The surface that this minibinder covers on protease synthase and sporulation negative regulatory protein PAI 1 includes a proline-rich loop, a helix bearing aromatic and charged side chains, and a neighboring recess lined with aromatic rings. The binder has 64 residues arranged in three helices. All structures and binding effects described here come from computation, and none has been measured in a laboratory.

Target sequence: MTEITLRAACVRDAREVAILHVAVWQQTYRDLAPENAFVTLDESYRFEKWNEKLSVPEADQLVLVAEKENRLVGIAAAGAPSEKAFGGRGEIKFLYIDPDFKRQGIGRHLLRNLATHLRDRQYPGVALSVVEGNRAATAFYEALGAEIIGRYVDPGPIWRSQNIVMAWDDFGVLIQ

Starting binder sequence: MSEEFLEKMRKAFLEIFKKNPDTKEKLAALKEATEEFKKEYIASGGDAYEFDKEFKRFARNSLR

Here is the predicted structure of the unmutated complex.
């Protein structure tokens, strides 16, 4: 029986996280994002941003990695809301799962832990944004009980995506 | 922060990405441009705390 373990990310994870992030991002957005986004948001750029993020965490920030047999197979983050459209709810910043390990409950496991963190920080609910047209992500969150509560255009500069805001106001739905 | 000011920053940042293929040079130029825009915002009567808050929203592209 193979187990998935979760732990907090640390700065030593920055390279492996960047590699996963680039791979998942490119697969997810190949038919949605502009070409310049792929050129700009490469491994070197993402490594530097992750190194910065993990070296100086923001208040309420939690970054989790999922490991299976010492392999990084997922990463997710939560923190304070970055957009008015989130209505003061705690934000799931991203959730990326290695494509070879999808549909094994890793995403739900990460979400449960992030939602617990946001509840403990006394946020009134959980919110996240999904790029319009990312149907797999929308379906995943809807199956977990999320509701669409709004839309906004990403401020950019690299990609001004049309975003759907999805939210939960009952932490129990996510934490159970 | 006005949409006109945000668009000014978008254009400047996109030029930096286009002109600077080396990651370290790109990030250094972005940092310098950010400090210049912050000074400009404050000089026009803007609040430094508001700039930092709006800038985090503006700059989140790297983690999405």
């Amino acid at each position: 029986m193979t187990e998935i373990t979760l732990r907090a990310a640390c700065v030593r994870d920055a390279r492996e996280v960047a590699i996963l992030h680039v791979a998942v991002w490119q697969q997810t957005y190949r038919d949605l994002a502009p070409e310049n986004a792929f050129v700009t948001l490469d491994e070197s750029y993402r490594f530097e941003k992750w190194n910065e993020k993990l070296s100086v965490p923001e208040a309420d920030q939690l970054v989790l990695v999922a490991e299976k047999e010492n392999r990084l197979v997922g990463i997710a983050a939560a923190g304070a809301p970055s957009e008015k459209a989130f209505g003061g709810r705690g934000e799931i910043k991203f959730l990326y799962i290695d494509p070879d390990f999808k549909r094994q409950g890793i995403g739900r496991h990460l979400l449960r832990n992030l939602a617990t963190h946001l509840r403990d920080r006394q946020y009134p609910g959980v919110a996240l944004s999904v790029v319009e047209g990312n149907r797999a992500a929308t379906a995943f969150y809807e199956a977990l009980g999320a509701e669409i509560i709004g839309r906004y255009v990403d401020p950019g500069p690299i990609w001004r995506s049309q975003n759907i805001v999805m939210a939960w106001d009952d932490f129990g739905v996510l934490i159970q | 922060m006005s949409e006109e000011f945000l668009e000014k920053m978008r254009k400047a940042f996109l030029e930096i990405f286009k002109k600077n293929p080396d990651t370290k040079e790109k990030l250094a130029a972005l940092k310098e441009a950010t400090e210049e825009f912050k000074k400009e915002y404050i000089a026009s009567g803007g609040d430094a705390y508001e700039f930092d808050k709006e800038f985090k929203r503006f700059a989140r592209n790297s983690l999405r």

At the outset, the binder's first helix lies against the target loop around P157, its second meets target S44, Y45 and E48, and its third runs past target E83 and P155, bringing the end of the chain to target W50 and F94. Each candidate is compared with the working design, the best one up to that point. Changes always refer to the binder, and residues of the other chain are marked as the target's.

With K56V+R57Q, in the third helix, predicted affinity declines from that of the starting design. R57 forms a salt bridge with target E83 and rests on target P155, whereas the neutral glutamine only grazes them. Position 56 has no steady contact in either form. Binder S62 and L63 also lose their packing on target Y45 and K53, respectively, so the cost cannot be assigned to the salt bridge alone.

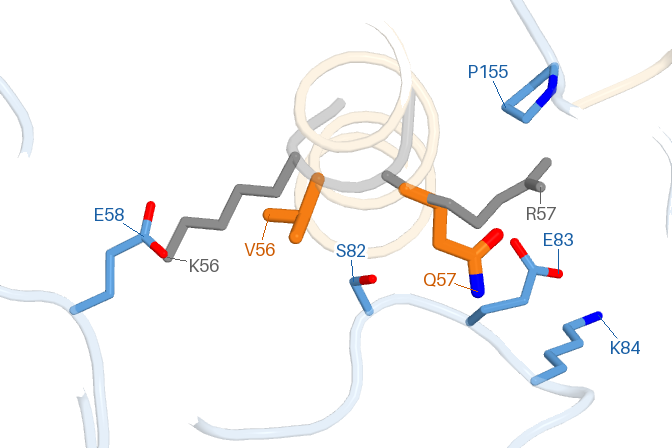
K56V+R57Q near target S82, E83, K84 and P155, with old side chains in gray, new ones in orange and target residues in blue. The close-ups each come from a single predicted structure, whose polar contacts are dashed; only those that persist from model to model count as bonds in the text.

The next candidate, L14I+F17G in the first helix, appears in the model to impair binding severely. L14 touches target P157, and F17 lies against target T40, Y45 and I158; after the changes, no reliable bound arrangement emerges. Glycine removes a ring that spans the target's helix and loop, and it also tends to destabilize helices. That is a plausible cause, although the isoleucine may contribute.

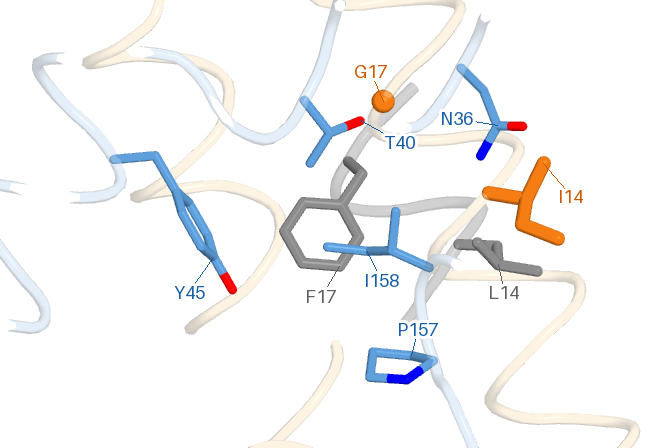
L14I+F17G beside target T40, Y45, P157 and I158.

The F13Q variant is predicted to bind less well and is set aside. Glutamine still reaches target P157, as the phenylalanine does, while binder S62 loses its packing on target Y45. An aromatic face probably suits the nonpolar proline ring better than an amide does.

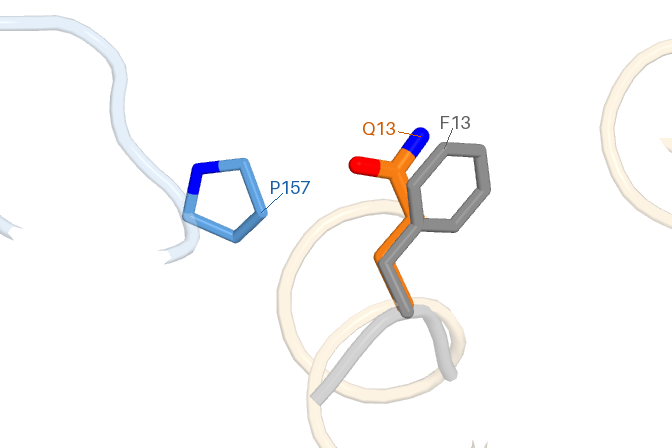
F13Q beside target P157.

There is reason to expect that L27S+R57E makes binding much weaker. The model cannot place this candidate with confidence. Serine is probably too small to replace L27 of the second helix against target Y45 and E48, and glutamate puts a negative charge where R57 pairs with target E83. Either could be responsible.

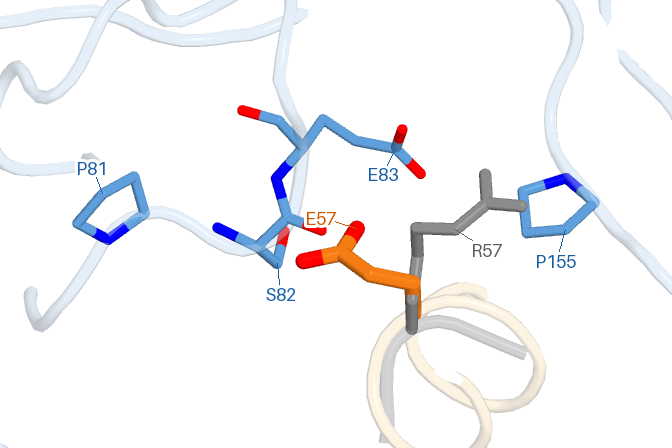
R57E near target S82, E83 and P155, with the variant laid onto the earlier design's pose.

For L63F+R64I, at the end of the chain, computed affinity improves, and this candidate becomes the working design. F63 keeps the leucine's contacts with target W50, K53 and F94, adds target K49, and makes a backbone hydrogen bond to target R46. I64 gives up the arginine's salt bridge to target D154 and hydrogen bonds to target S161 and N163, but retains backbone bonds to target H21, W25 and Y96. Binder N61 also settles against target P157. The aromatic recess seems to welcome nonpolar bulk, though the two changes are not tested separately.

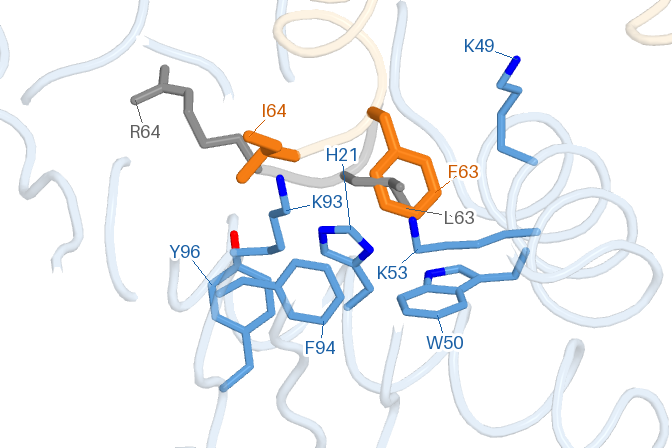
L63F+R64I among target H21, K49, W50, K53, F94 and Y96.

When L27E+R57A+F63D is modeled, it appears to weaken binding greatly. E27 sets a negative charge near target E48, where leucine offered packing, and A57 scarcely reaches target E83 or P155. D63 gains a salt bridge with target K53 and still touches target F94, but loses target K49 and W50. Binder T23 also loses its hydrogen bond to target S44. The new charge pair evidently fails to compensate, perhaps because carboxylates fit poorly at both formerly hydrophobic positions.

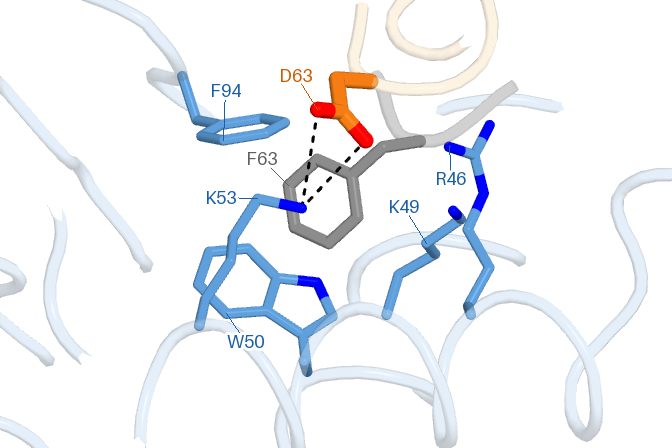
F63D among target R46, K49, W50, K53 and F94.

The S62M variant is predicted to bind better and is carried forward. Methionine gives up the serine's side-chain hydrogen bond to target Y45, keeps the backbone one, and extends to target P157. Nearby, binder I64 now packs against target W25, L41 and W159, while some backbone bonds from F63 and I64 disappear. This single change suggests that nonpolar packing is worth more here than the hydrogen bonds it displaces.

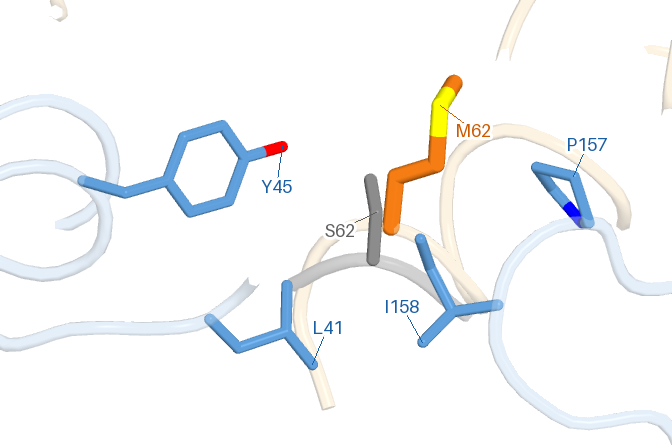
S62M among target L41, Y45, P157 and I158.

L14M+F58L+N61V can be expected to leave binding far weaker. M14 preserves the contacts with target P157 and I158, and L58 touches target P155 and P157 where phenylalanine touched G156 and P157. The largest difference is at N61, which hydrogen-bonds to target D154 and to the backbone of target I158 and W159. Valine cannot make these bonds and merely rests on target D154. Their loss is a likely cause, although binder E3 also loses its salt bridge to target R160, and I64 some of its packing.

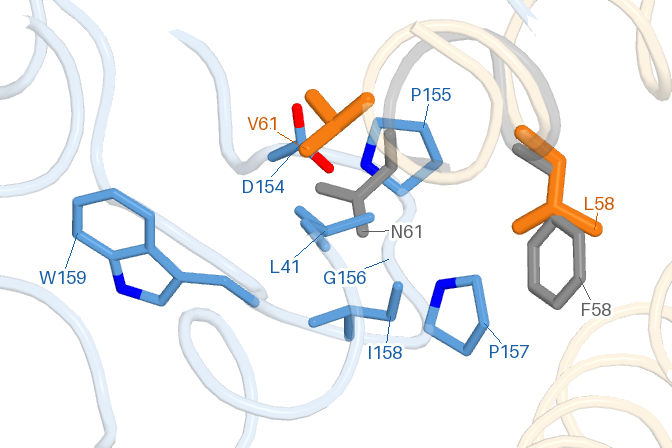
F58L+N61V along the target loop from D154 to W159.

With A48E+K53E+F58M, all in the third helix, predicted affinity rises, giving a new working design. Binder positions 48 and 53 make no steady target contact before or after. M58 lies on target P155 in place of G156 and P157, and binder N61 leaves target P157. Binder T23 gains contact with target Y45, and binder K56 with target S82. These small rearrangements do not clearly explain the gain, and no one change can be credited.

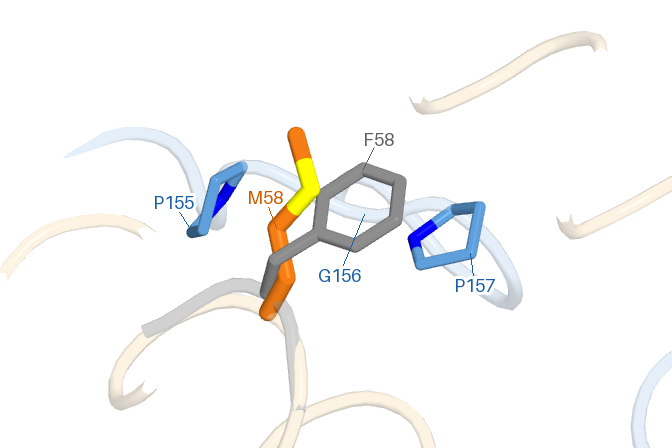
F58M beside target P155, G156 and P157.

Modeling L27Y+R60Q indicates that it impairs binding. Tyrosine moves from the leucine's place on target Y45 and E48 to target K49 and E52, hydrogen-bonding to the latter. In the working design, R60 forms salt bridges with target E83 and D154 and a hydrogen bond with target Y152; glutamine keeps none of these. Losing a positive charge between acidic residues could account for the decline, as could uncovering target Y45.

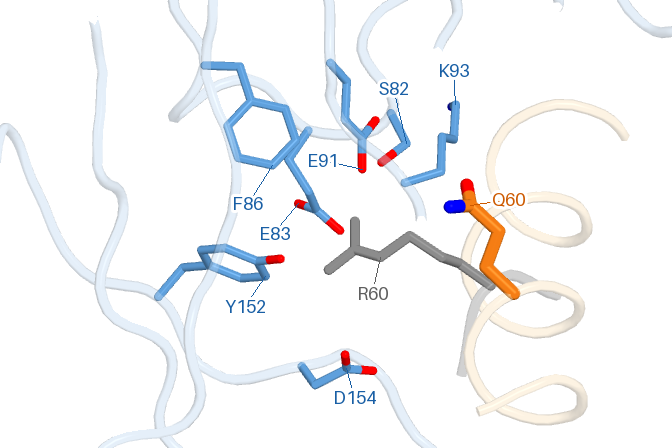
R60Q near target S82, E83, E91, Y152 and D154.

The T23P+E25V+R57A variant brings no clear predicted gain or loss, so the working design stands. P23 stays against target S44 and E48, without the threonine's hydrogen bond to S44 or its contact with target Y45. Position 25 has no steady contact either way, and binder L27 gains one with target K49. A57 still touches target P155 but cannot pair with target E83. That salt bridge therefore seems dispensable in this design, perhaps because binder R60 engages the same glutamate.

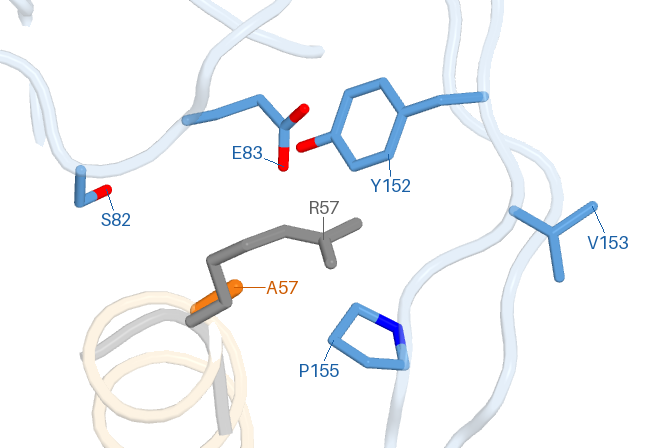
R57A near target S82, E83 and P155.

The expectation for R10Q+K26W+E54N is much weaker binding. No dependable complex is obtained. In the working design, R10 hydrogen-bonds to the backbone of target P155 and lies along target P157 and R160, despite the like charge of the latter. K26 rests on target Y45, and E54 has no steady partner. Glutamine may be too short to hold the loop, or tryptophan too bulky beside the tyrosine.

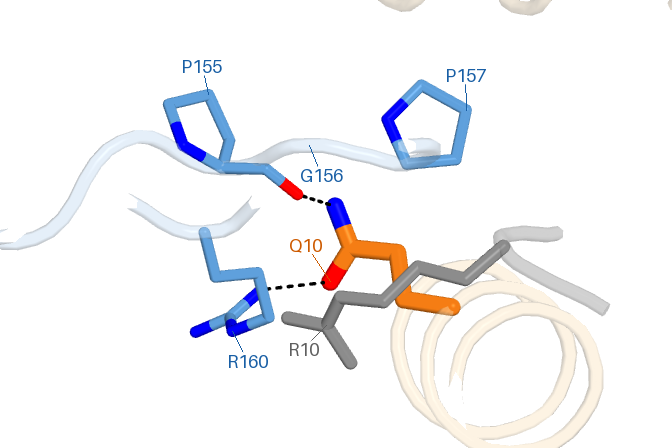
R10Q beside target P155, G156, P157 and R160.

Under E3K+R57H+R60E, computed affinity falls steeply. The binder's placement again becomes uncertain. E3 normally pairs with target R160, and R60 with target E83 and D154, so both charge reversals would turn attraction into repulsion. These seem likelier causes than the histidine, given that the candidate with alanine at position 57 holds its ground.

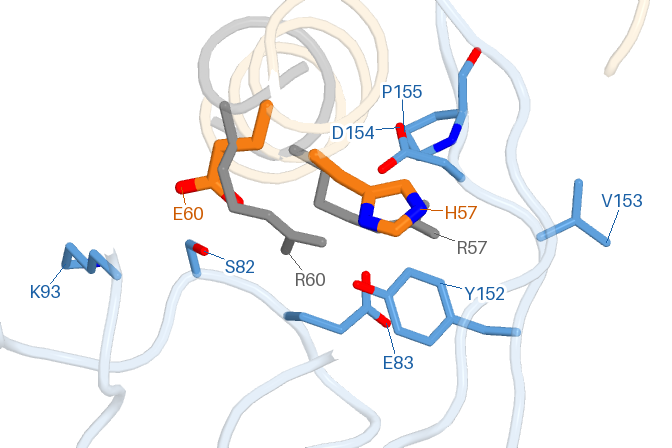
R57H+R60E near target E83, Y152, D154 and P155, with the variant laid onto the earlier design's pose.

In the model, F13W appears to reduce binding. Tryptophan keeps the contact with target P157 but finds no new partner, and binder K56 loses touch with target S82. The contacts explain little here. Since glutamine also does worse, the site may favor both the size and the nonpolar character of phenylalanine.

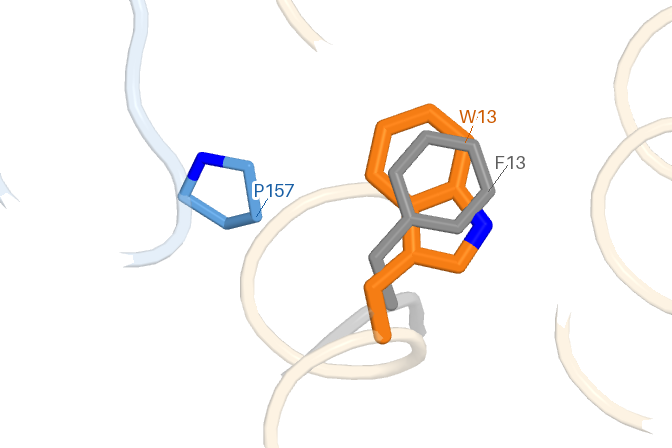
F13W beside target P157.

The K26M+R60Y variant is predicted to bind far worse and is dropped. The binder adopts a different pose: position 26 leaves target Y45 for target R135 and A139, and position 60 leaves target E83, Y152 and D154 for a patch including target L111, F140 and L144. These contacts more likely reflect loss of the original site than a useful alternative, possibly because the charge of R60 is gone.

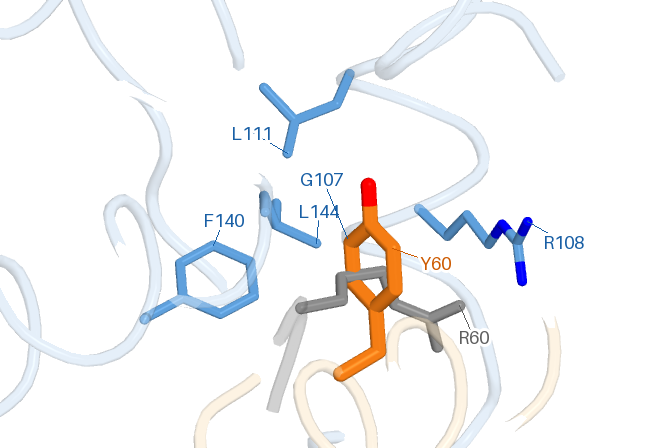
R60Y near target G107, R108, L111, F140 and L144, with the old binder laid onto the new pose.

T23P on its own is expected to make binding neither stronger nor weaker, and it is not adopted. Proline again touches target S44 and E48 without the hydrogen bond. Binder L27 gains target K49, while binder K26 loses target Y45. The threonine hydroxyl thus seems unnecessary, and proline is probably tolerated because it falls at the start of the second helix.

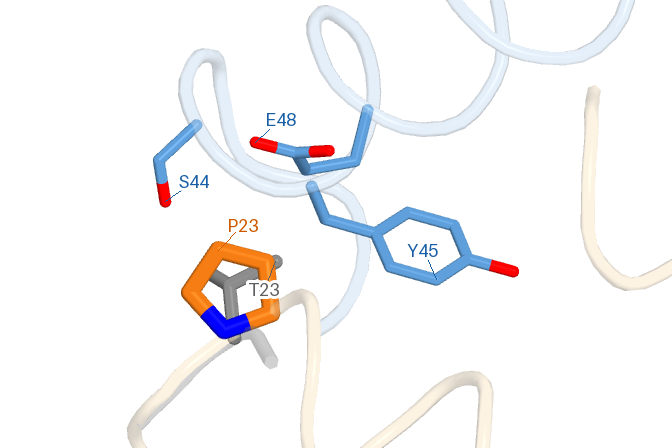
T23P beside target S44, Y45 and E48.

For E3Q+F17Y+R57Y, predicted affinity drops sharply. Q3 loses the salt bridge to target R160. Y17 keeps the phenylalanine's packing and adds a hydrogen bond to target Y45, while Y57 remains on target E83 and P155, replacing the salt bridge with a hydrogen bond. Binder M58 loses target P155, and binder K56 loses target S82. The missing charge pair at position 3, or a hydroxyl in the nonpolar site at 17, may contribute, but the contacts do not fully explain so large a decline.

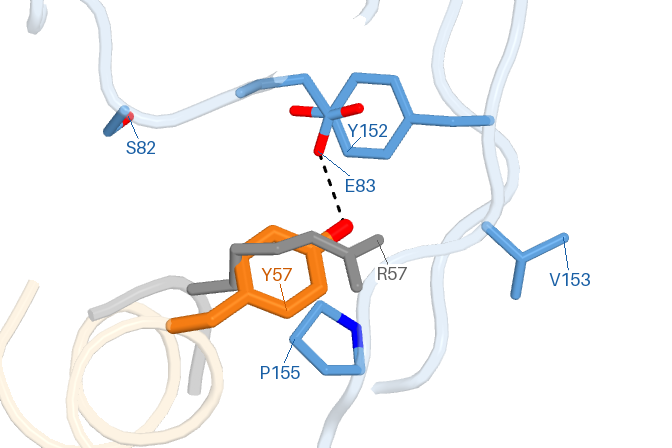
R57Y near target S82, E83 and P155.

The best design overall carries A48E+K53E+F58M+S62M+F63 and I64, the last two from L63F+R64I. It is predicted to bind far better than the starting design, with a confidently modeled interface.

Final binder sequence: MSEEFLEKMRKAFLEIFKKNPDTKEKLAALKEATEEFKKEYIASGGDEYEFDEEFKRMARNMFI

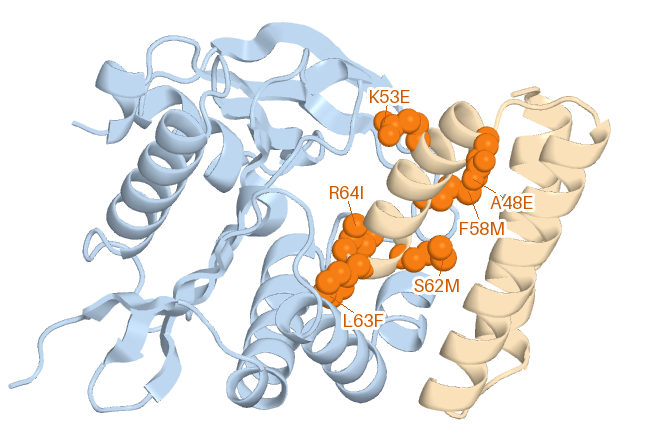
The final complex, with the target in pale blue, the binder in pale orange and side chains that differ from the start as orange spheres.

Taken together, the predictions favor a hydrophobic end to the binder: methionine at 62 against target P157, phenylalanine at 63 against target W50 and F94, and isoleucine at 64 against target W25, L41 and W159. They favor phenylalanine at 13, the position most clearly shown to prefer its original residue. Evidence from combined changes also supports keeping F17 and L27 on target Y45, along with the polar anchors: E3 opposite target R160, R10 and N61 bonding to the target loop's backbone, and R60 between target E83 and D154. Binder positions 23 and 57 appear more forgiving, accepting proline and alanine, respectively. The predictions argue against stripping nonpolar side chains from the packed sites, placing acidic residues beside target E48, E83 or D154, and trading hydrophobic packing in the aromatic recess for a new salt bridge.